Fitting an antibody to a thioredoxin domain-containing protein

How does an antibody grip a surface where charged side chains sit beside greasy ones? The target, a thioredoxin domain-containing protein from Pteridaceae, offers such a site, largely on helices. Covering its hydrocarbon is favorable, but taking polar groups out of water costs energy unless they find new partners. All structures and outcomes here are computed predictions, not measurements.

Target sequence: MGDQCFVNICESLAAWEQRIVEATSQSRLVVVDCMARWCGPCKYMRPHFDNLSRRYPHVLFLRVDIDQLRSLAIDMDIQGFPTFIFIKNGREIERLLGANKEELQQKVALHAQQMNHYSHALTSHHALS

Starting antibody Fv: VH: QVQLQQPGAELVKPGASVKLSCKASGYTSTNYLSHWVKQRPGRGLEWIGRINPGSGGTAYNEKFKSKATLTVDKPSSTAYMALSSLTSADSAVYYCARIPVVFSLASSYWGQGTTLTVSS VL: QAVVTQESALTTSPGETVTLTCRSSTGAVTADQGPNWVQEKPDHLFTGLIGGTSARMPGVPARFSGSLIGDKAALTITGGQTEDEAIYFCALRYNTAYVFGGGTKLTVL

Predicted starting complex, target first:
Amino acid sequence: MGDQCFVNICESLAAWEQRIVEATSQSRLVVVDCMARWCGPCKYMRPHFDNLSRRYPHVLFLRVDIDQLRSLAIDMDIQGFPTFIFIKNGREIERLLGANKEELQQKVALHAQQMNHYSHALTSHHALS
Amino acid sequence: QVQLQQPGAELVKPGASVKLSCKASGYTSTNYLSHWVKQRPGRGLEWIGRINPGSGGTAYNEKFKSKATLTVDKPSSTAYMALSSLTSADSAVYYCARIPVVFSLASSYWGQGTTLTVSS
Amino acid sequence: QAVVTQESALTTSPGETVTLTCRSSTGAVTADQGPNWVQEKPDHLFTGLIGGTSARMPGVPARFSGSLIGDKAALTITGGQTEDEAIYFCALRYNTAYVFGGGTKLTVL
């Protein structure tokens, strides 16, 4: 396979918390694919989510199987599949329910734009020294 | 930054009920799980339960299911814990702790606690 | 009923490394139980230190680290400070519920 996917699969609460804390310390946007293996709409959205992870390498893309992490799904109030959750600075800033690839692409682009601006500002500040 | 306001003290009689509040300020667009913890001298901390303000869904320590009822009022960003049929064993400090849904219980914001005294 | 056990008290000195442990009555502590560490200082001041075994909460000094050691969760303070004198609670997740340990009183002399 010539293309690599940059989606990080969270298989434990430890992995989940580590990823969120690391992303928060780096001021990175996190986008979470909350899915179930039996879910047809989730399977439809998987390649679109994976493509977004390749297009936005500065954004952390996570995948959570809610049957494997049921307590996390309950705590996050996951009511349907797929659910896409946008997290910044340890806080959920947006949630999308359902298999709408255009809306997902729009929201990733929107929220990643703020992240790109921040990264550019830091690079410019460093270059001035 | 989230700040949690709890009443400092409550004095109630045995057999009564009390409703303890935990009001968050600085809360905007992020859902926070509201956890409640009991502390008695020499007995450490006991987790009572938690509530999701979005769904109203709760989880309780089995020990407290018949004692505590958790509710939330989202517009005021206030979580409540009602304790019923109070006895002297319910005298304790009760903390609310709010964490973003994406973090664990050990995360960030604890209130300073309400000291409940059950005395005749 | 699961019981979580911690040392009742430990003593250390400034600059020394100390490790606090957290044991589960149900068997070896696992990463999926998401060991949490919380510090209590005087006047009921609680601060979360470590979540998910090893994830340090924002603002927590780097001298605090979490891990699994053998069958236990561990909180290690590398180069302890006098202000680290406190009570340290661990909590383990069992399904949707948490169980706290009895707390370890750390004295820094």
């Amino acid at each position: 396979m010539g293309d690599q996917c940059f989606v990080n699969i969270c298989e434990s609460l430890a992995a989940w918390e580590q990823r969120i804390v690391e992303a928060t310390s780096q001021s990175r946007l996190v986008v979470v694919d909350c899915m179930a293996r039996w879910c047809g709409p989730c399977k439809y959205m998987r390649p679109h989510f994976d493509n977004l992870s390749r297009r936005y390498p500065h954004v952390l893309f996570l995948r959570v199987d809610i049957d494997q992490l049921r307590s996390l799904a309950i705590d996050m109030d996951i009511q349907g599949f797929p659910t896409f959750i946008f997290i910044k600075n340890g806080r959920e800033i947006e949630r999308l329910l359902g298999a709408n690839k255009e809306e997902l692409q729009q929201k990733v682009a929107l929220h990643a734009q703020q992240m790109n601006h921040y990264s550019h500002a830091l690079t410019s500040h460093h270059a001035l020294s | 930054q989230v700040q949690l306001q709890q009443p400092g003290a409550e004095l109630v009689k045995p057999g009564a009920s009390v409703k303890l509040s935990c009001k968050a300020s600085g809360y905007t667009s992020t859902n926070y799980l509201s956890h409640w913890v009991k502390q008695r001298p020499g007995r450490g901390l006991e987790w009572i339960g938690r509530i999701n303000p979005g769904s109203g869904g709760t989880a309780y320590n089995e020990k407290f299911k018949s004692k505590a009822t958790l509710t939330v009022d989202k517009p005021s960003s206030t979580a409540y814990m009602a304790l019923s049929s109070l006895t002297s064993a319910d005298s304790a400090v009760y903390y609310c702790a709010r964490i973003p849904v994406v973090f664990s219980l050990a995360s960030s914001y604890w209130g300073q606690g309400t000291t409940l005294t059950v005395s005749s | 009923q699961a019981v979580v056990t911690q040392e009742s008290a430990l003593t250390t000195s400034p600059g020394e490394t100390v490790t606090l442990t957290c044991r589960s009555s149900t068997g070896a502590v696992t990463a999926d139980q998401g060991p949490n560490w919380v510090q209590e200082k005087p006047d009921h001041l609680f601060t979360g230190l470590i979540g998910g075994t090893s994830a340090r909460m924002p603002g927590v000094p780097a001298r605090f680290s979490g891990s699994l050691i053998g069958d236990k969760a561990a909180l290690t303070i590398t180069g302890g400070q006098t202000e680290d004198e406190a009570i340290y609670f661990c909590a383990l997740r069992y399904n949707t519920a948490y169980v706290f340990g009895g707390g370890t009183k750390l004295t820094v002399l």

Antibody residues are marked VH or VL and numbered sequentially along each chain; unmarked residues are the target's. Initially, VH CDR-H3 lies against W16, I20, V21 and I87, while VH R50 and VL R93 form salt bridges with D75. Each variant is built from and compared with the incumbent, the best design so far.

1. What comes of F to L at VH position 103 and G to L at VL position 34? The phenylalanine, in CDR-H3, rests on I20, V21 and G90; the CDR-L1 glycine makes no lasting contact. Result: The variant ranks higher and becomes the incumbent. VH L103 keeps only I20, but VL L34 reaches L13 and E17, and VL D32 gains a hydrogen bond to the L13 backbone. Covering more of this helix may explain the gain.

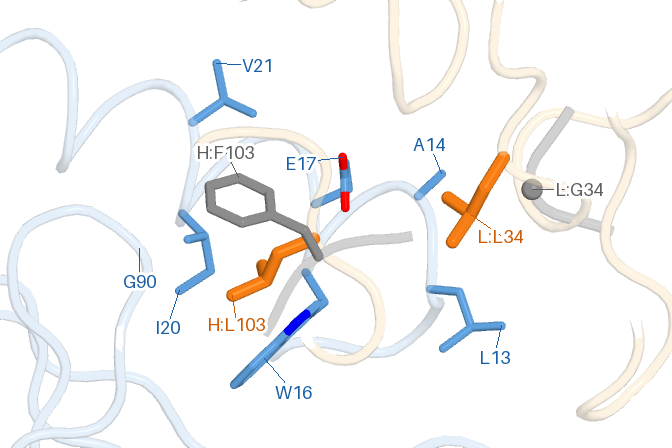
F to L at VH 103 and G to L at VL 34 near L13, E17, I20 and V21, with old side chains gray, new ones orange and target residues blue. Throughout, dashed lines are the polar contacts of just the one model drawn; the discussion ignores those that don't recur across predictions.

2. How do D to S at VL position 32 and G to V at VL position 52 fare? The aspartate touches S12 and hydrogen-bonds to the L13 and A14 backbone; the CDR-L2 glycine grazes E17. Result: This variant ranks far lower. Valine meets A14 and E17, but serine loses hold, and VL R93 loses its hydrogen bonds to S71. A carboxylate probably suits the exposed backbone amides at the helix's start.

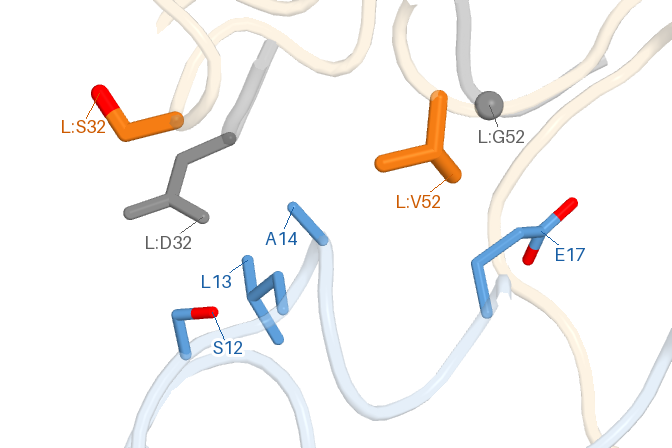
D to S at VL 32 and G to V at VL 52 beside S12, L13, A14 and E17.

3. What about R to M at VL position 93 and N to D at VL position 95, in CDR-L3? The arginine bonds to S71 and D75; the asparagine brushes S71. Result: A much weaker binder is expected. The complex cannot be modelled reliably, so new contacts are unknown. Removing a positive charge and adding a negative one near D75 is plausibly unfavorable.

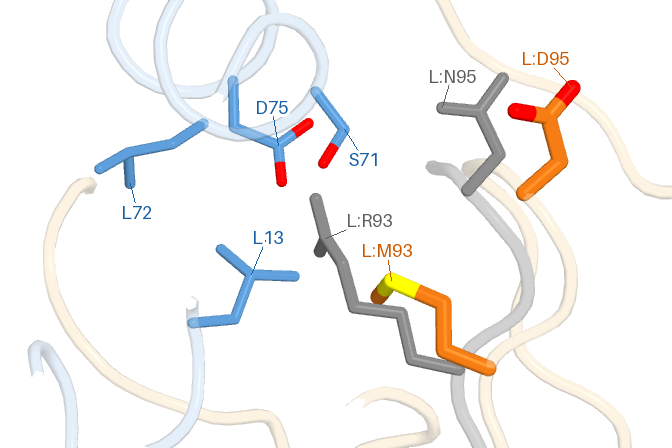
R to M at VL 93 and N to D at VL 95, overlaid on the earlier pose near S71 and D75.

4. What follows from N to G at VH position 52 and L to S at VL position 34? The CDR-H2 asparagine hydrogen-bonds to the D75 backbone; the leucine covers L13 and E17. Result: The pair ranks lower. The antibody repositions, glycine loses contact, and serine bonds to E17 but leaves L13. One new hydrogen bond apparently cannot repay those losses.

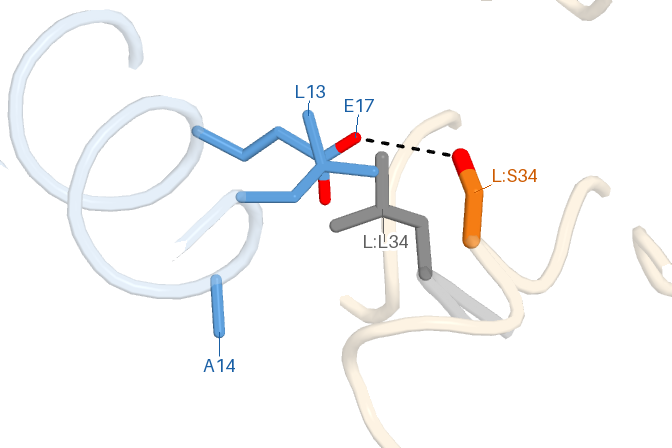
L to S at VL 34 beside L13, A14 and E17.

5. Do Y to S at VH position 109 and N to G at VL position 95 matter? The CDR-H3 tyrosine has no stable target contact, and the asparagine skims S71. Result: The ranking is about level, and the incumbent stays. Serine remains out of contact and glycine still skims S71, suggesting that neither original side chain contributes much.

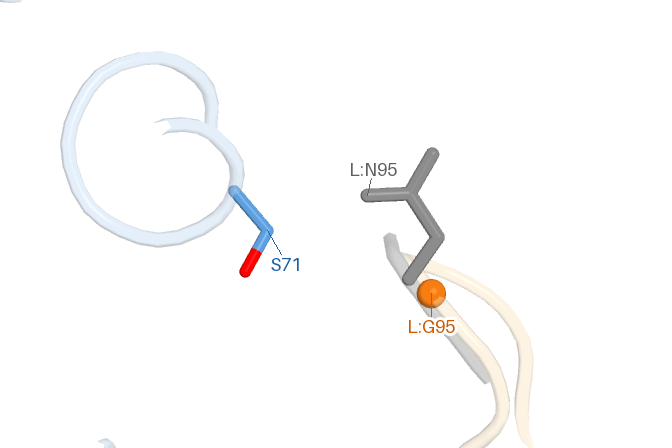
N to G at VL 95 beside S71.

6. What happens with V to L at VH position 101 and D to S at VL position 32? The CDR-H3 valine lightly touches W16 and M76; the aspartate holds the L13 and A14 backbone. Result: The variant is expected to be a weaker binder. Leucine settles against M76, but serine merely brushes L13. The lost backbone hydrogen bonds are again a likely cause.

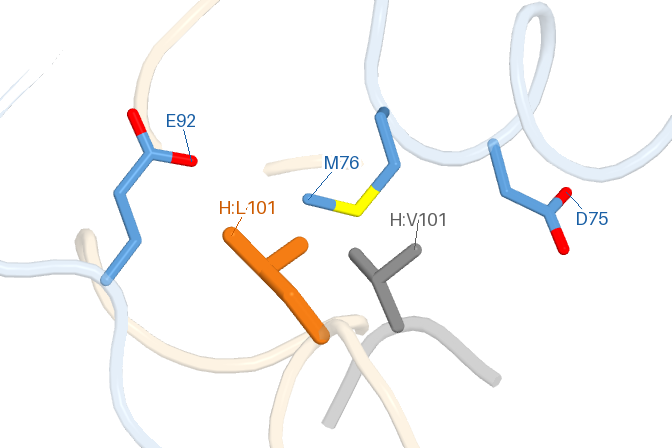
V to L at VH 101 near D75, M76 and E92.

7. Where do L to F at VH position 33 and L to G at VH position 105 lead? The first leucine, in CDR-H1, lies against D75; the second, in CDR-H3, has no persistent contact. Result: This pair ranks higher and is carried forward. In an altered pose, phenylalanine stays against D75, the glycine backbone hydrogen-bonds to E17, and VH N31 reaches R91. Shedding a side chain may let CDR-H3 approach more closely, though neither mutation is tested alone.

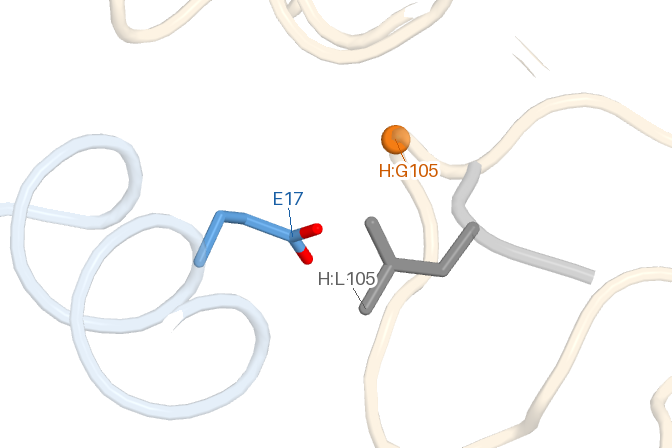
L to G at VH 105 near E17, with the earlier antibody overlaid on the new pose.

8. How about N to Y at VH position 31 and A to V at VL position 31? The CDR-H1 asparagine leans on R91; the CDR-L1 alanine just reaches A14. Result: The variant ranks far lower. Tyrosine retains R91 and valine presses against A14, while VL R93 loses a hydrogen bond to S71. These contacts hardly explain so large a drop.

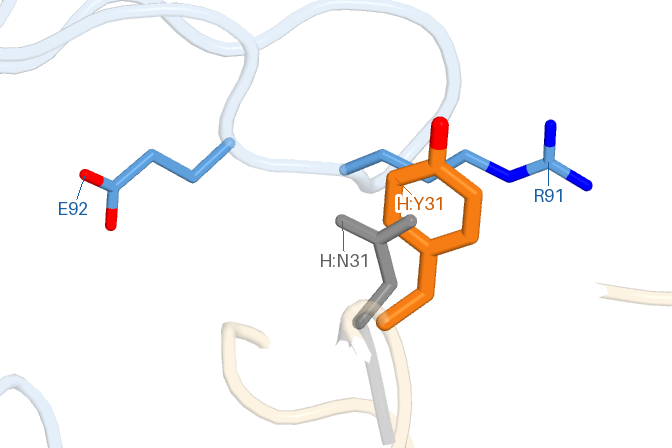
N to Y at VH 31 beside R91 and E92.

9. What do I to V at VH position 99 and V to I at VH position 101 bring? In CDR-H3, the isoleucine has no regular target contact and the valine grazes D75 and M76. Result: A stronger binder is expected, and it becomes the incumbent. Both positions keep their contact patterns, while VH S55 gains a hydrogen bond to D77 and VH N52 loses its bond to D75. The contacts leave the gain unexplained.

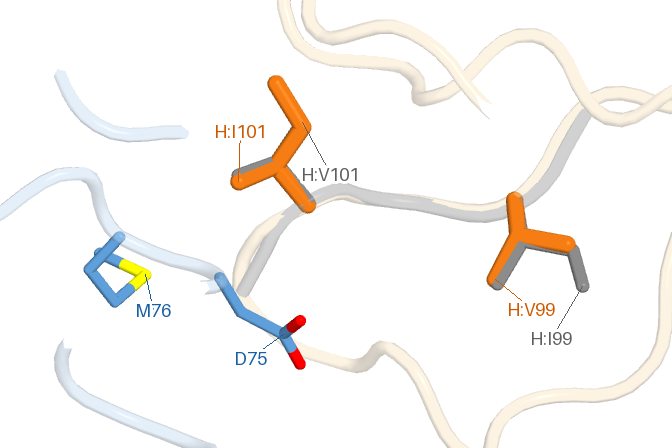
I to V at VH 99 and V to I at VH 101 near D75 and M76.

10. What is the effect of R to V at VL position 93 and N to D at VL position 95? The arginine touches L13 and bonds to S71 and D75; the asparagine skims S71. Result: The design ranks far lower. Neither replacement engages the target, and VL D32 and VL L34 stop nestling against L13. Losing the arginine probably matters, but both variants lacking it also carry the new aspartate.

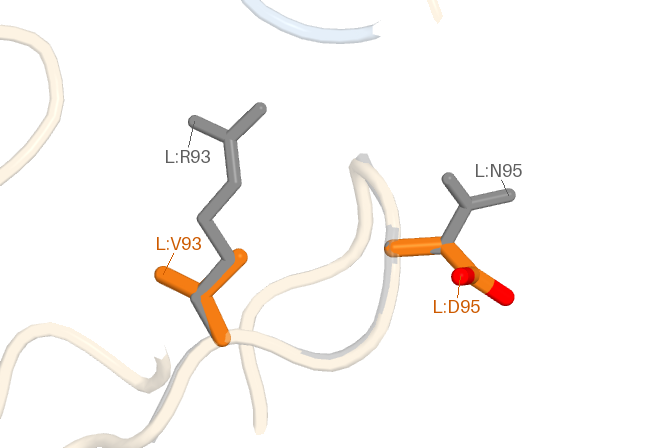
R to V at VL 93 and N to D at VL 95, with the earlier antibody overlaid on the new pose.

11. How does the antibody take F to R at VH position 33 and I to V at VH position 101? The ring rests on D75; the isoleucine brushes D75 and M76. Result: It ranks lower. Arginine touches D75 and bonds to its backbone without forming a salt bridge, while valine's contacts stay light. Another positive charge may be redundant where two arginines already serve D75.

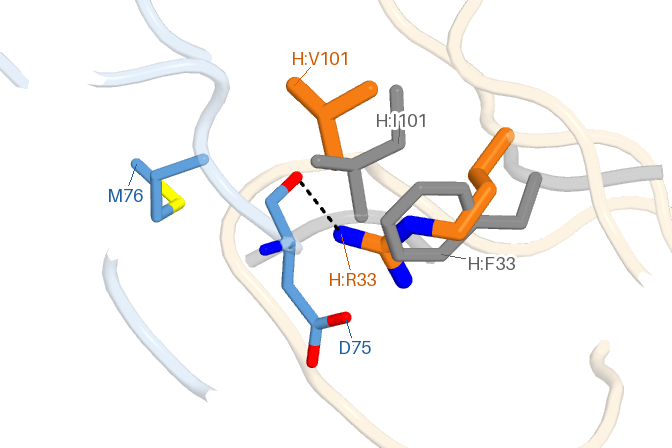
F to R at VH 33 and I to V at VH 101 beside D75 and M76.

12. What of L to F at VH position 103 and L to S at VL position 34? The VH leucine contacts E17, I20 and V21; the VL leucine covers L13 and E17. Result: The variant is expected to bind more weakly. Phenylalanine loses I20, and serine again gives up L13 for a hydrogen bond to E17. Reduced hydrophobic contact is the likely cost.

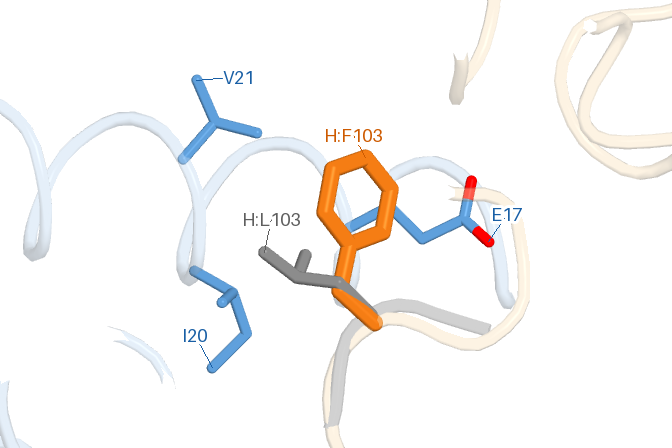
L to F at VH 103 beside E17, I20 and V21.

13. How do D to V at VL position 32 and N to S at VL position 95 compare? The aspartate bonds to the L13 and A14 backbone; the asparagine grazes S71. Result: They rank lower. Serine still grazes S71, valine only brushes A14, and VL R93 loses its S71 hydrogen bonds. Valine's side chain cannot accept hydrogen bonds, making it the likelier cause.

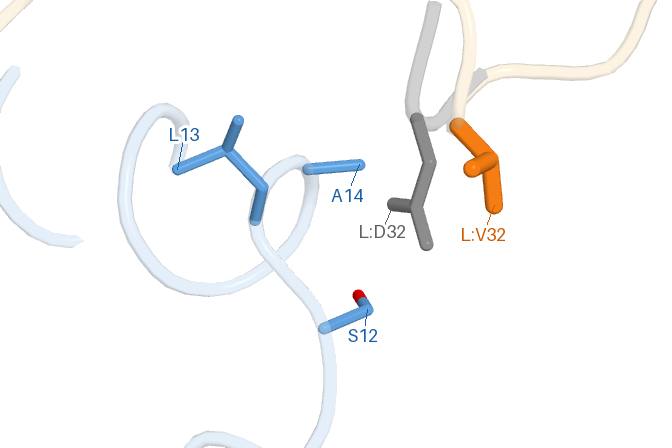
D to V at VL 32 beside S12, L13 and A14.

14. What results from N to K at VH position 52 and L to R at VL position 34? The asparagine has slight contact with D75; the leucine lies against L13 and E17. Result: A much weaker binder is expected. The antibody reorients, with lysine forming a salt bridge to D77 and arginine one to D75, while VH R50 loses its own. The added charges seem to displace existing interactions.

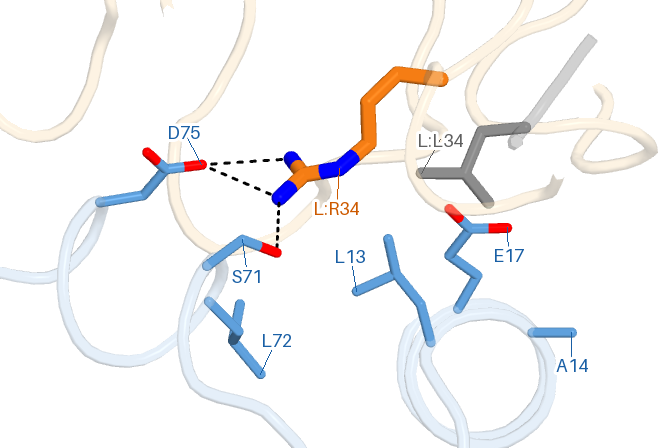
L to R at VL 34 amid L13, E17, S71 and D75.

15. What changes with N to S at VH position 31 and N to L at VL position 95? The VH asparagine touches R91 and bonds to the E92 backbone; the VL asparagine skims S71. Result: The ranking is essentially unchanged, so the incumbent remains. Serine keeps R91 but loses the E92 bond, and leucine rests on S71. Small gains and losses may cancel.

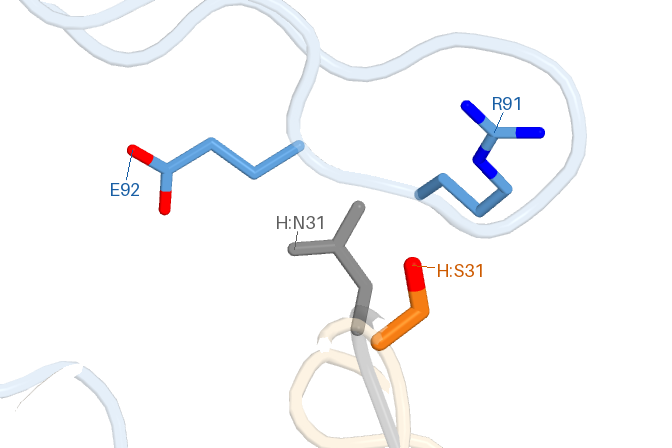
N to S at VH 31 beside R91 and E92.

16. What follows F to N at VH position 33 and I to L at VH position 101? The phenylalanine lies against D75; the isoleucine brushes D75 and M76. Result: This variant ranks far lower. Asparagine bonds to the D75 backbone, leucine makes only light contacts, and VH N31 leaves R91. A hydrogen bond may be poor compensation for the ring's broad surface, though the leucine could share responsibility.

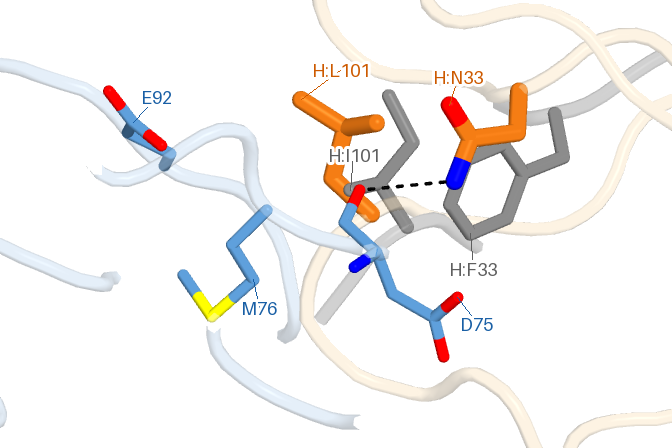
F to N at VH 33 and I to L at VH 101 near D75, M76 and E92.

The best design overall is variant 9, which combines the mutations of variants 1, 7 and 9. It ranks far higher than the start, and its interface is predicted with confidence.

Final antibody Fv: VH: QVQLQQPGAELVKPGASVKLSCKASGYTSTNYFSHWVKQRPGRGLEWIGRINPGSGGTAYNEKFKSKATLTVDKPSSTAYMALSSLTSADSAVYYCARVPIVLSGASSYWGQGTTLTVSS VL: QAVVTQESALTTSPGETVTLTCRSSTGAVTADQLPNWVQEKPDHLFTGLIGGTSARMPGVPARFSGSLIGDKAALTITGGQTEDEAIYFCALRYNTAYVFGGGTKLTVL

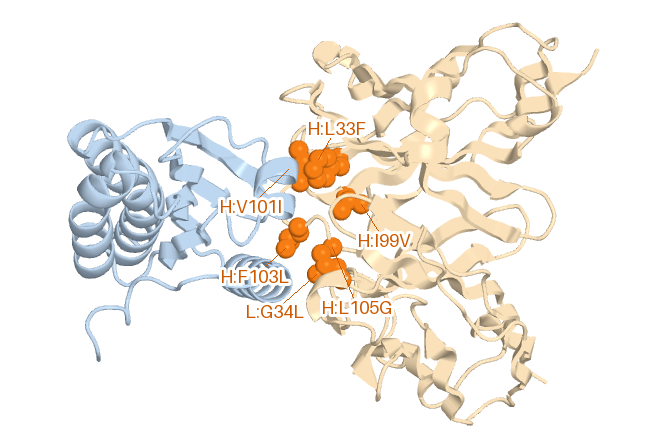
The final complex, with the target pale blue, the antibody pale orange and side chains that differ from the start as orange spheres.

What does this target want from a binder? The predictions favor an aspartate at VL 32 for the L13 and A14 backbone, and arginines at VL 93 and VH 50 for D75, the former also bonding to S71. They favor hydrophobic cover from leucine at VL 34 over L13, valine at VH 102 against M76 and I87, leucine at VH 103 over I20 and V21, and phenylalanine at VH 33 against D75. Glycine at VH 105 offers its backbone to E17, and VH 101 fares best with isoleucine, while VL 95 tolerates glycine or leucine.

Because mutations come in pairs, individual preferences remain inferences. The predictions argue against replacing VL D32 or VL R93, exchanging hydrophobic cover for a lone hydrogen bond, enlarging both VH 31 and VL 31, or crowding more positive charge around D75.